# Mutating a nanobody against the toxin RelE

The target is the addiction module toxin RelE from Bacteroidota.

Target sequence: MSYNVFVVPQFKKELKKLAKKYPSIKDDFTAFIKTIELNPKQGISLGNNCYKVRIAIQSKGKGKRGGARIITHFLVDKATVFLLSIYDKSSKNNLSKQELIELLKDIPD

Starting nanobody sequence: QVQLVESGGALVQPGGSLRLSCAASGFTFSEGQFRWYRQAPGKEREWVAGMLLQVSVASYEDSVKGRFTISRDDARNTVYLQMNSLKPEDTAVYYCNVAYGGSYWGQGTQVTVSS

Predicted complex (target, then binder):
């Protein structure tokens, strides 16, 4: 079963910013979409049905550890994975609980 | 109520082109995650292409990459599949699918590639 994917406004803005910096990001993100549709709970659990997923940025050449992070939320009732944030590891390594709570406010009711 | 109606299937010669349409209604079109599937006789339905409309990200199964292009027309709430350089192995019923809170299917449109 394939799950729905929904992109919140903050994620969209962050993706556009990364696309300017890394030429491969559109392809890297497309590959991620294929995987998250089938496995909505992939990555490291952050609590609150949220996950941190590591993806490689091909034009960066650092593998998954040196690539980007995507913060997701899986809402079972809607069979939907919400993409909340995407960021380069070099600009942020860990997400605080307060930051996660703020991101969850972007999910449509 | 979510509805999808495919059209544009036809009989064409190898090397020819077709454009399939998937007209959508009953939901916010730009929030849909659209997919094209196909099913040949005696085979399982297989994914062909998809588009996450919110960010206009399209993806393709390897055997159609470079030959097929998925696109959108927001004014008509329609997703297209432009199929070029058609081969006999592209013969199938093509289905449109959208993910929007649930999974919804059209009726299918027959594409036949034969001399």
């Amino acid at each position: 079963m394939s799950y729905n994917v929904f992109v919140v406004p903050q994620f969209k803005k962050e993706l556009k910013k990364l696309a300017k910096k890394y030429p491969s990001i559109k392809d890297d993100f497309t590959a991620f979409i294929k995987t998250i549709e089938l496995n909505p709970k992939q990555g490291i659990s952050l609590g609150n049905n949220c996950y941190k997923v590591r993806i490689a940025i091909q034009s960066k050449g650092k593998g998954k550890r040196g690539g980007a992070r995507i913060i997701t939320h899986f809402l079972v009732d809607k069979a939907t994975v919400f993409l909340l944030s995407i960021y380069d590891k070099s600009s942020k390594n860990n997400l605080s609980k307060q930051e996660l709570i703020e991101l969850l406010k972007d999910i449509p009711d | 109520q979510v509805q999808l109606v495919e059209s544009g299937g036809a009989l064409v010669q190898p090397g020819g082109s077709l454009r399939l349409s998937c007209a959508a209604s009953g939901f916010t079109f730009s929030e849909g995650q659209f997919r094209w599937y196909r099913q040949a006789p005696g085979k399982e339905r297989e994914w062909v292409a998809g588009m996450l409309l919110q960010v206009s990200v399209a993806s393709y199964e390897d055997s159609v990459k470079g030959r097929f292009t998925i696109s959108r027309d927001d004014a008509r709430n329609t997703v297209y599949l432009q199929m070029n350089s058609l081969k006999p192995e592209d013969t199938a019923v093509y289905y449109c699918n959208v993910a929007y809170g649930g999974s919804y299917w059209g009726q299918g449109t027959q594409v036949t590639v034969s001399s």

Every structure and binding effect described here comes from computation, and none has been measured.

## Candidate 1: L52A

The mutation L52A in CDR2 (numbering runs sequentially along each chain) reduces predicted binding relative to the starting design, our initial baseline. The nanobody's Leu52 rests against Val5, on a strand of RelE. With alanine the complex cannot be modelled confidently, so the likely explanation comes from the old contact: a methyl group is too short to replace leucine's hydrophobic packing.

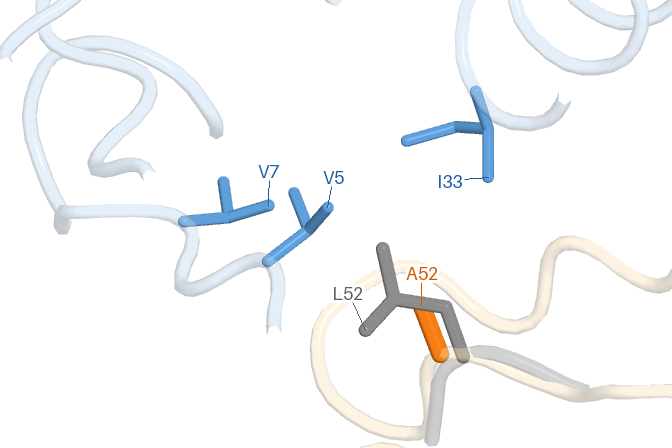
L52A beside RelE Val5, Val7 and Ile33, with the old side chain in gray, the new one in orange and target residues in blue. Here and below, any dashes link polar atoms that lie close in one sampled model; some don't hold up in repeat predictions, and the text doesn't count them.

## Candidate 2: E31K

With E31K in CDR1, predicted binding is essentially unchanged, and the baseline stays. Glu31 lies against the target's Phe6, whereas lysine only grazes the ring, and the nanobody's Val55 loses its contact with RelE Val7. Since a full charge reversal is tolerated, the negative charge here probably contributes little.

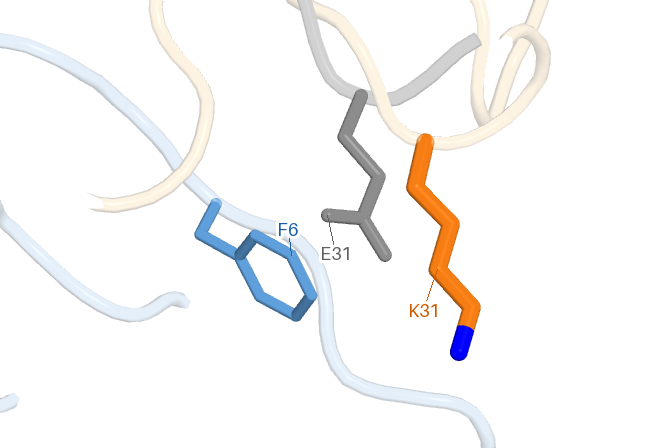
E31K next to Phe6 of the target.

## Candidate 3: Q54I

The modelled interaction gets weaker with Q54I in CDR2. Gln54 sits against RelE Phe6 and Val7, hydrogen-bonds to the Val7 backbone, and uses its own backbone to bond with RelE Lys12. The variant has no reliable placement. Isoleucine's side chain cannot form hydrogen bonds, which suggests that hydrophobic bulk is a poor substitute for an amide reaching the target's main chain.

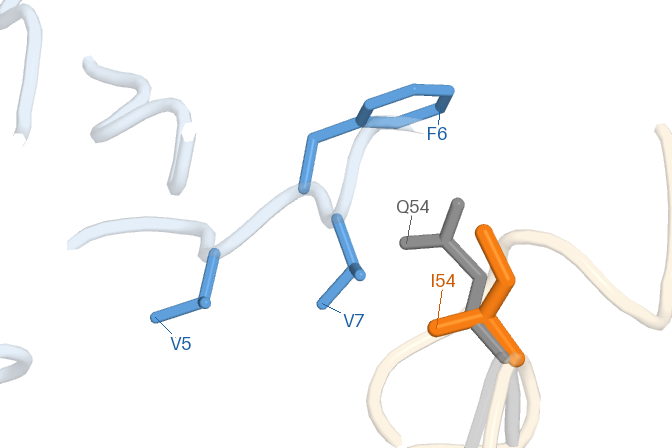
Q54I laid onto the baseline pose, with RelE Val5, Phe6 and Val7.

## Candidate 4: Q33M, R35H, Q54I and S59Y

Combining Q33M and R35H in CDR1 with Q54I and S59Y in CDR2 gives a candidate that is inferior by the score. In the baseline, Gln33 contacts RelE Val5 and hydrogen-bonds to its backbone and to RelE Glu37. Arg35 bonds to the backbone of the target's Tyr3, while Ser59 just brushes its Thr30 and Lys34.

No trustworthy complex emerges for the variant. Lost hydrogen bonds are a plausible cause, but Q54I is already harmful alone, so the other mutations cannot be judged individually.

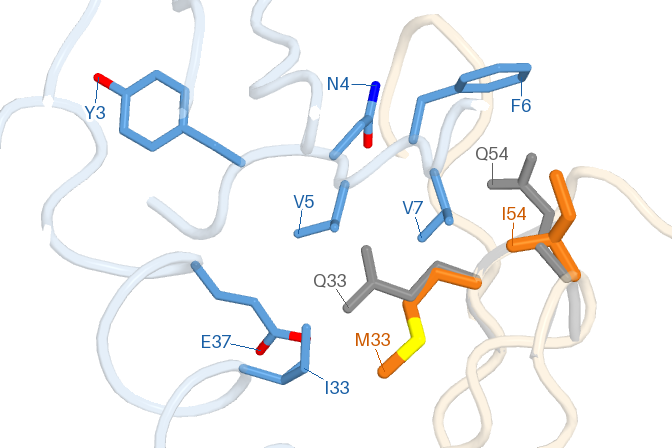
Q33M and Q54I superimposed on the baseline pose, near RelE Tyr3 through Val7, Ile33 and Glu37.

## Candidate 5: E31R, L52M, S59T and G101D

Predicted affinity falls when E31R, L52M, S59T and G101D are made together, across all three CDRs. They alter the contacts of Glu31 with RelE Phe6 and Leu52 with RelE Val5. Ser59 is only marginally involved beforehand, as is Gly101 in CDR3, which skims the target's Asn4 and Lys78. The variant's binding mode is uncertain, and the contacts do not reveal which mutation is responsible.

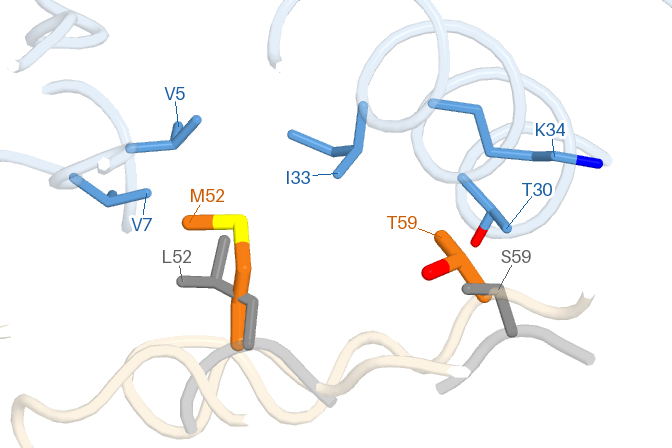
L52M and S59T with target residues Val5, Val7, Thr30, Ile33 and Lys34.

## Candidate 6: E31K, A99H, Y100L and G101Y

Here E31K joins the CDR3 mutations A99H, Y100L and G101Y, and the result is about level with the baseline by the score. None is carried forward.

Lys31 and His99 keep their predecessors' contacts with RelE Phe6 and Asn4, respectively, and Leu100 stays peripheral. Tyr101 lies against the target's Lys78 and Phe82, covering surface that glycine cannot. The nanobody's Arg35 also gains a hydrogen bond to RelE Ser2 and a salt bridge with RelE Glu37. The model does not explain why this richer interface brings no net benefit.

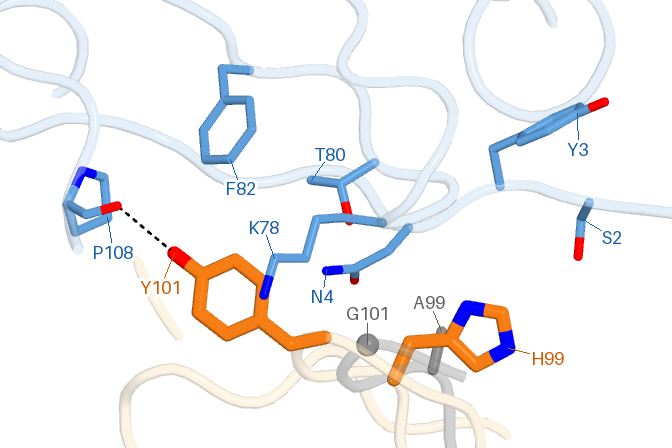
G101Y and A99H among RelE residues including Asn4, Lys78, Thr80 and Phe82.

## Candidate 7: E31L, Q54L, A99N and Y100N

A nanobody carrying E31L, Q54L, A99N and Y100N is predicted to bind more weakly. In the baseline, Glu31 meets RelE Phe6, and Ala99 and, more faintly, Tyr100 meet RelE Asn4. The new contacts cannot be assigned with confidence. As in candidate 3, a hydrophobic residue replaces the Gln54 amide, making that change a reasonable suspect, although it is not isolated here.

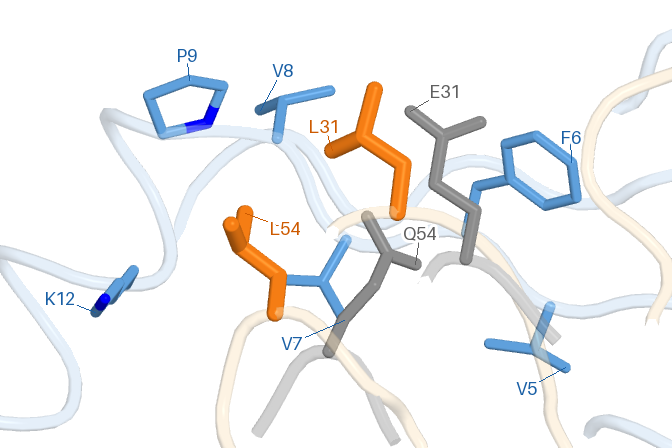
Q54L and E31L alongside RelE Val5 through Pro9 and Lys12.

## Candidate 8: S56D, A58P, Y100R and G102N

S56D and A58P in CDR2, together with Y100R and G102N in CDR3, reduce predicted binding. Little direct contact is at stake: Ser56 has no consistent partner, Ala58 grazes RelE Thr30, and Tyr100 and Gly102 graze RelE Asn4. Even so, the variant finds no convincing position on the target. Introducing proline or removing glycine could distort the nanobody's backbone, but the contacts themselves offer no explanation.

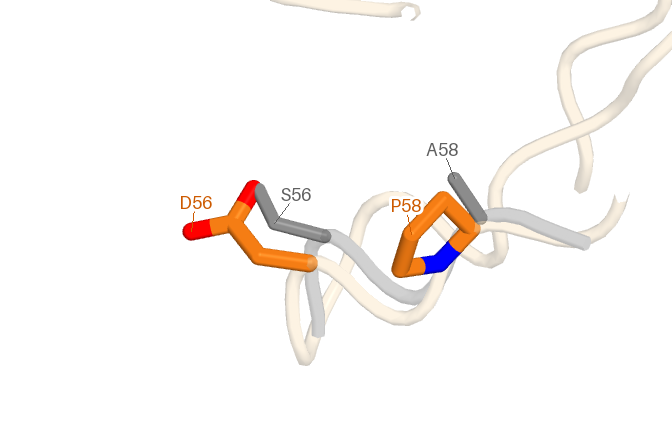
A58P and S56D, with no target residue near enough to be drawn.

## Candidate 9: E31D

Shortening the CDR1 acid with E31D leaves predicted affinity about where it was. Aspartate still reaches RelE Phe6, although the backbone of the nanobody's Gln54 loses its hydrogen bond to RelE Lys12. That bond appears dispensable, and position 31 again looks permissive. The baseline keeps glutamate.

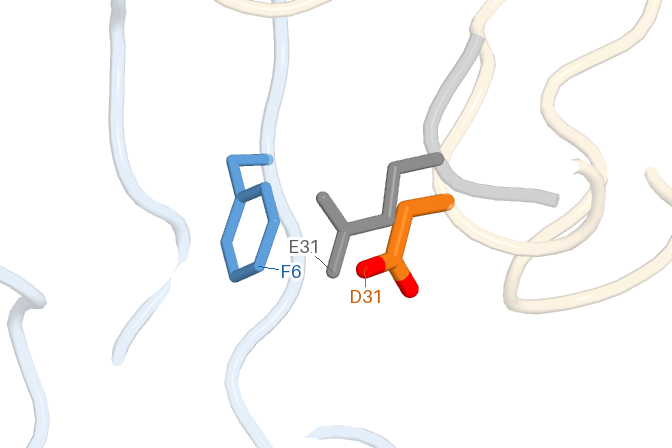
E31D beside the target's Phe6.

## Candidate 10: Q33K

On its own, Q33K in CDR1 weakens the modelled interaction. A lysine near RelE Glu37 might seem to offer a salt bridge, but no dependable complex is obtained. Glutamine's amide can both donate and accept hydrogen bonds, and here it links the target's Val5 backbone and Glu37. Lysine's side chain only donates, and probably cannot reproduce that arrangement.

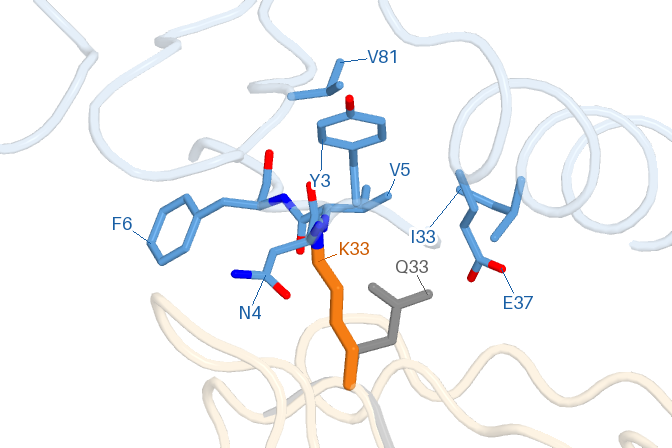
Q33K placed on the baseline pose, with RelE residues including Val5, Ile33 and Glu37.

## Candidate 11: Y100I

Y100I in CDR3 makes no appreciable difference to predicted binding. Tyrosine and isoleucine both make only glancing contact with RelE Asn4, so the aromatic ring seems to do little at the interface. The starting design remains the baseline.

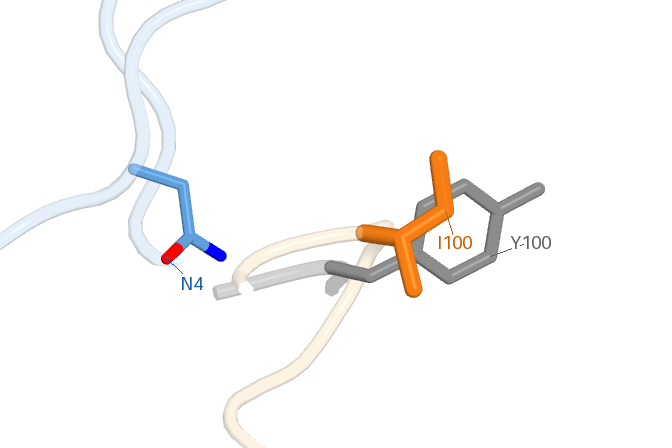
Y100I near Asn4 of RelE.

## Candidate 12: S59T

Predicted affinity rises sharply with S59T in CDR2, and this candidate becomes the baseline. Where serine merely brushes Thr30 and Lys34 on a RelE helix, threonine settles against Lys34. Its extra methyl group plausibly fits the aliphatic part of the lysine, though the gain is large for such a small contact change. The same mutation was present in candidate 5, which shows how a group of changes can hide a useful one.

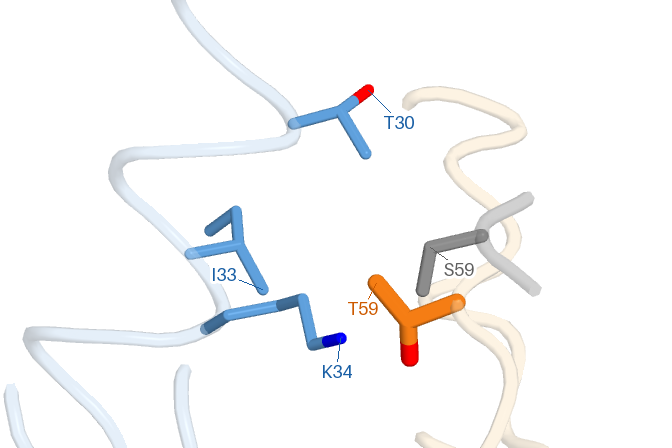
S59T with RelE Thr30, Ile33 and Lys34.

## Candidate 13: V57A

Adding V57A in CDR2 to the new baseline makes the modelled interaction much weaker, so valine stays. In this background, Val57 nestles among the target's helical residues Lys26, Phe29, Thr30 and Ile33. Alanine retains only Phe29. Valine's branched side chain apparently spans neighbouring turns of the helix, and trimming it leaves much of that patch uncovered.

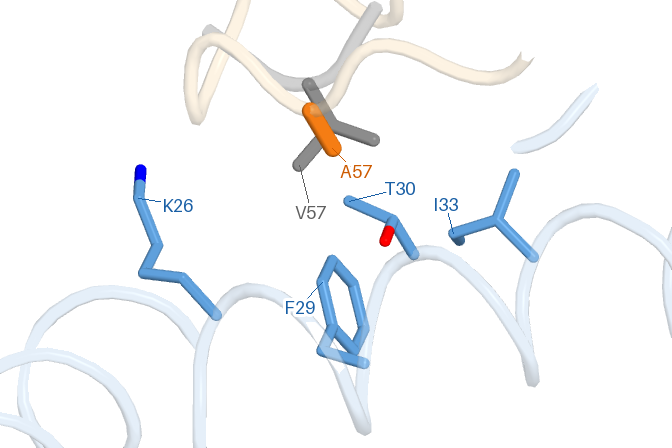
V57A facing target residues Lys26, Phe29, Thr30 and Ile33.

## Candidate 14: A99G

With A99G in CDR3, predicted binding is improved, and the mutation joins S59T in the baseline. Glycine gives up most of alanine's contact with RelE Asn4, but the backbone of the nanobody's Gly102 now hydrogen-bonds to that residue. Removing the methyl group may give the loop the room or flexibility to make this bond.

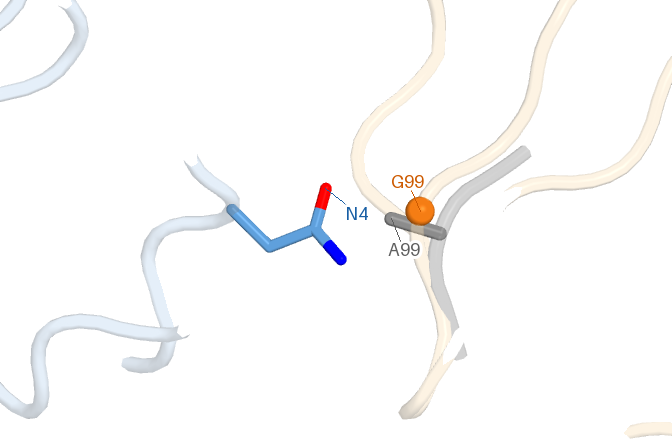
A99G next to the target's Asn4.

## Candidate 15: R35E, S56D, T59S and G101Y

The combination of R35E, S56D, T59S and G101Y is predicted to bind more tightly, and all four enter the baseline.

In CDR1, Arg35's hydrogen bonds to RelE Asn4 and the Tyr3 backbone give way to a salt bridge between Glu35 and RelE Lys34, with possible repulsion from the target's nearby Glu37. In CDR3, Tyr101 lies against RelE Phe6, Lys78 and Phe82, an aromatic and aliphatic surface suited to its ring, while its backbone bonds to RelE Asn4. In CDR2, Asp56 only skims RelE Lys26, as serine did. The restored Ser59 contacts the target's Thr30 in place of Lys34, and Leu52 gains contact with its Phe29.

No single mutation can take the credit. Tyr101 also appeared in the neutral candidate 6, and giving up Thr59 may be either harmless here or a cost that the other changes outweigh.

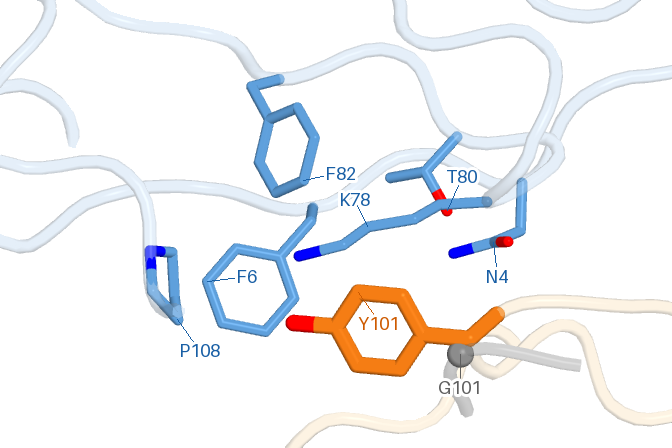
G101Y with RelE residues including Asn4, Phe6, Lys78 and Phe82.

## Candidate 16: Q54N

Predicted affinity falls steeply with Q54N in CDR2, and the mutation is dropped. The baseline's Gln54 fits against RelE Phe6, Val7 and Lys12 and bonds to the Val7 backbone, while the variant cannot be placed reliably. Asparagine keeps the amide but is one methylene shorter. Taken with Q54I, this suggests that the site needs both glutamine's reach and its hydrogen bonding.

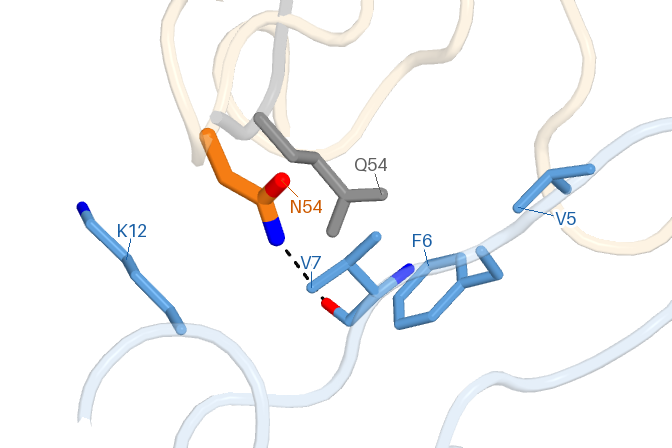
Q54N near RelE Val5, Phe6, Val7 and Lys12.

## What RelE wants from a binder

The best design overall is candidate 15, which is far superior to the start by the score and has a confidently predicted interface. Its net mutations are R35E, S56D, A99G and G101Y.

Final sequence: QVQLVESGGALVQPGGSLRLSCAASGFTFSEGQFEWYRQAPGKEREWVAGMLLQVDVASYEDSVKGRFTISRDDARNTVYLQMNSLKPEDTAVYYCNVGYYGSYWGQGTQVTVSS

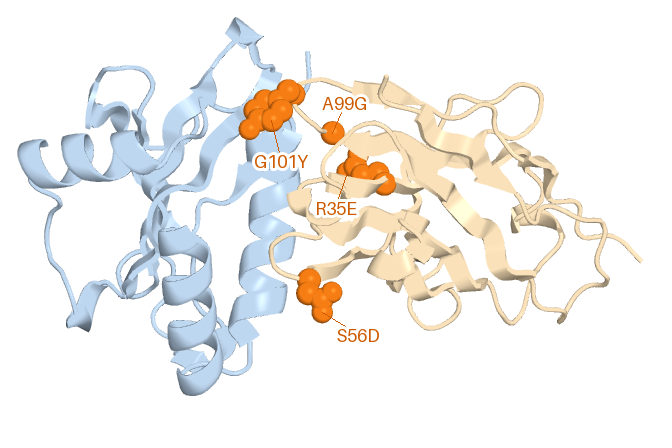
The whole final complex, with RelE in pale blue, the nanobody in pale orange and side chains that differ from the start as orange spheres.

The predictions favor hydrogen bonds along the RelE strand from Asn4 to Val7. Glutamines at nanobody positions 33 and 54 reach the target's Val5 and Val7 backbones. In CDR3, glycine is preferred over alanine at 99, and the best design covers RelE Phe6, Lys78 and Phe82 with Tyr101, although that tyrosine is never tested alone.

They also favor hydrophobic coverage of the target's helical surface from Lys26 to Lys34, supplied by the nanobody's Leu52, Val57 and framework Trp47. Its Val55 adds packing with RelE Val7 and Leu15. A small hydroxyl-bearing residue suits position 59: threonine is much better in the starting background, while the best design has serine, along with a Glu35 that pairs with RelE Lys34. Positions 31 and 100 tolerate the single mutations tried.

The predictions argue against trimming Leu52 or Val57 to alanine, putting lysine at 33, and making residue 54 shorter or hydrophobic.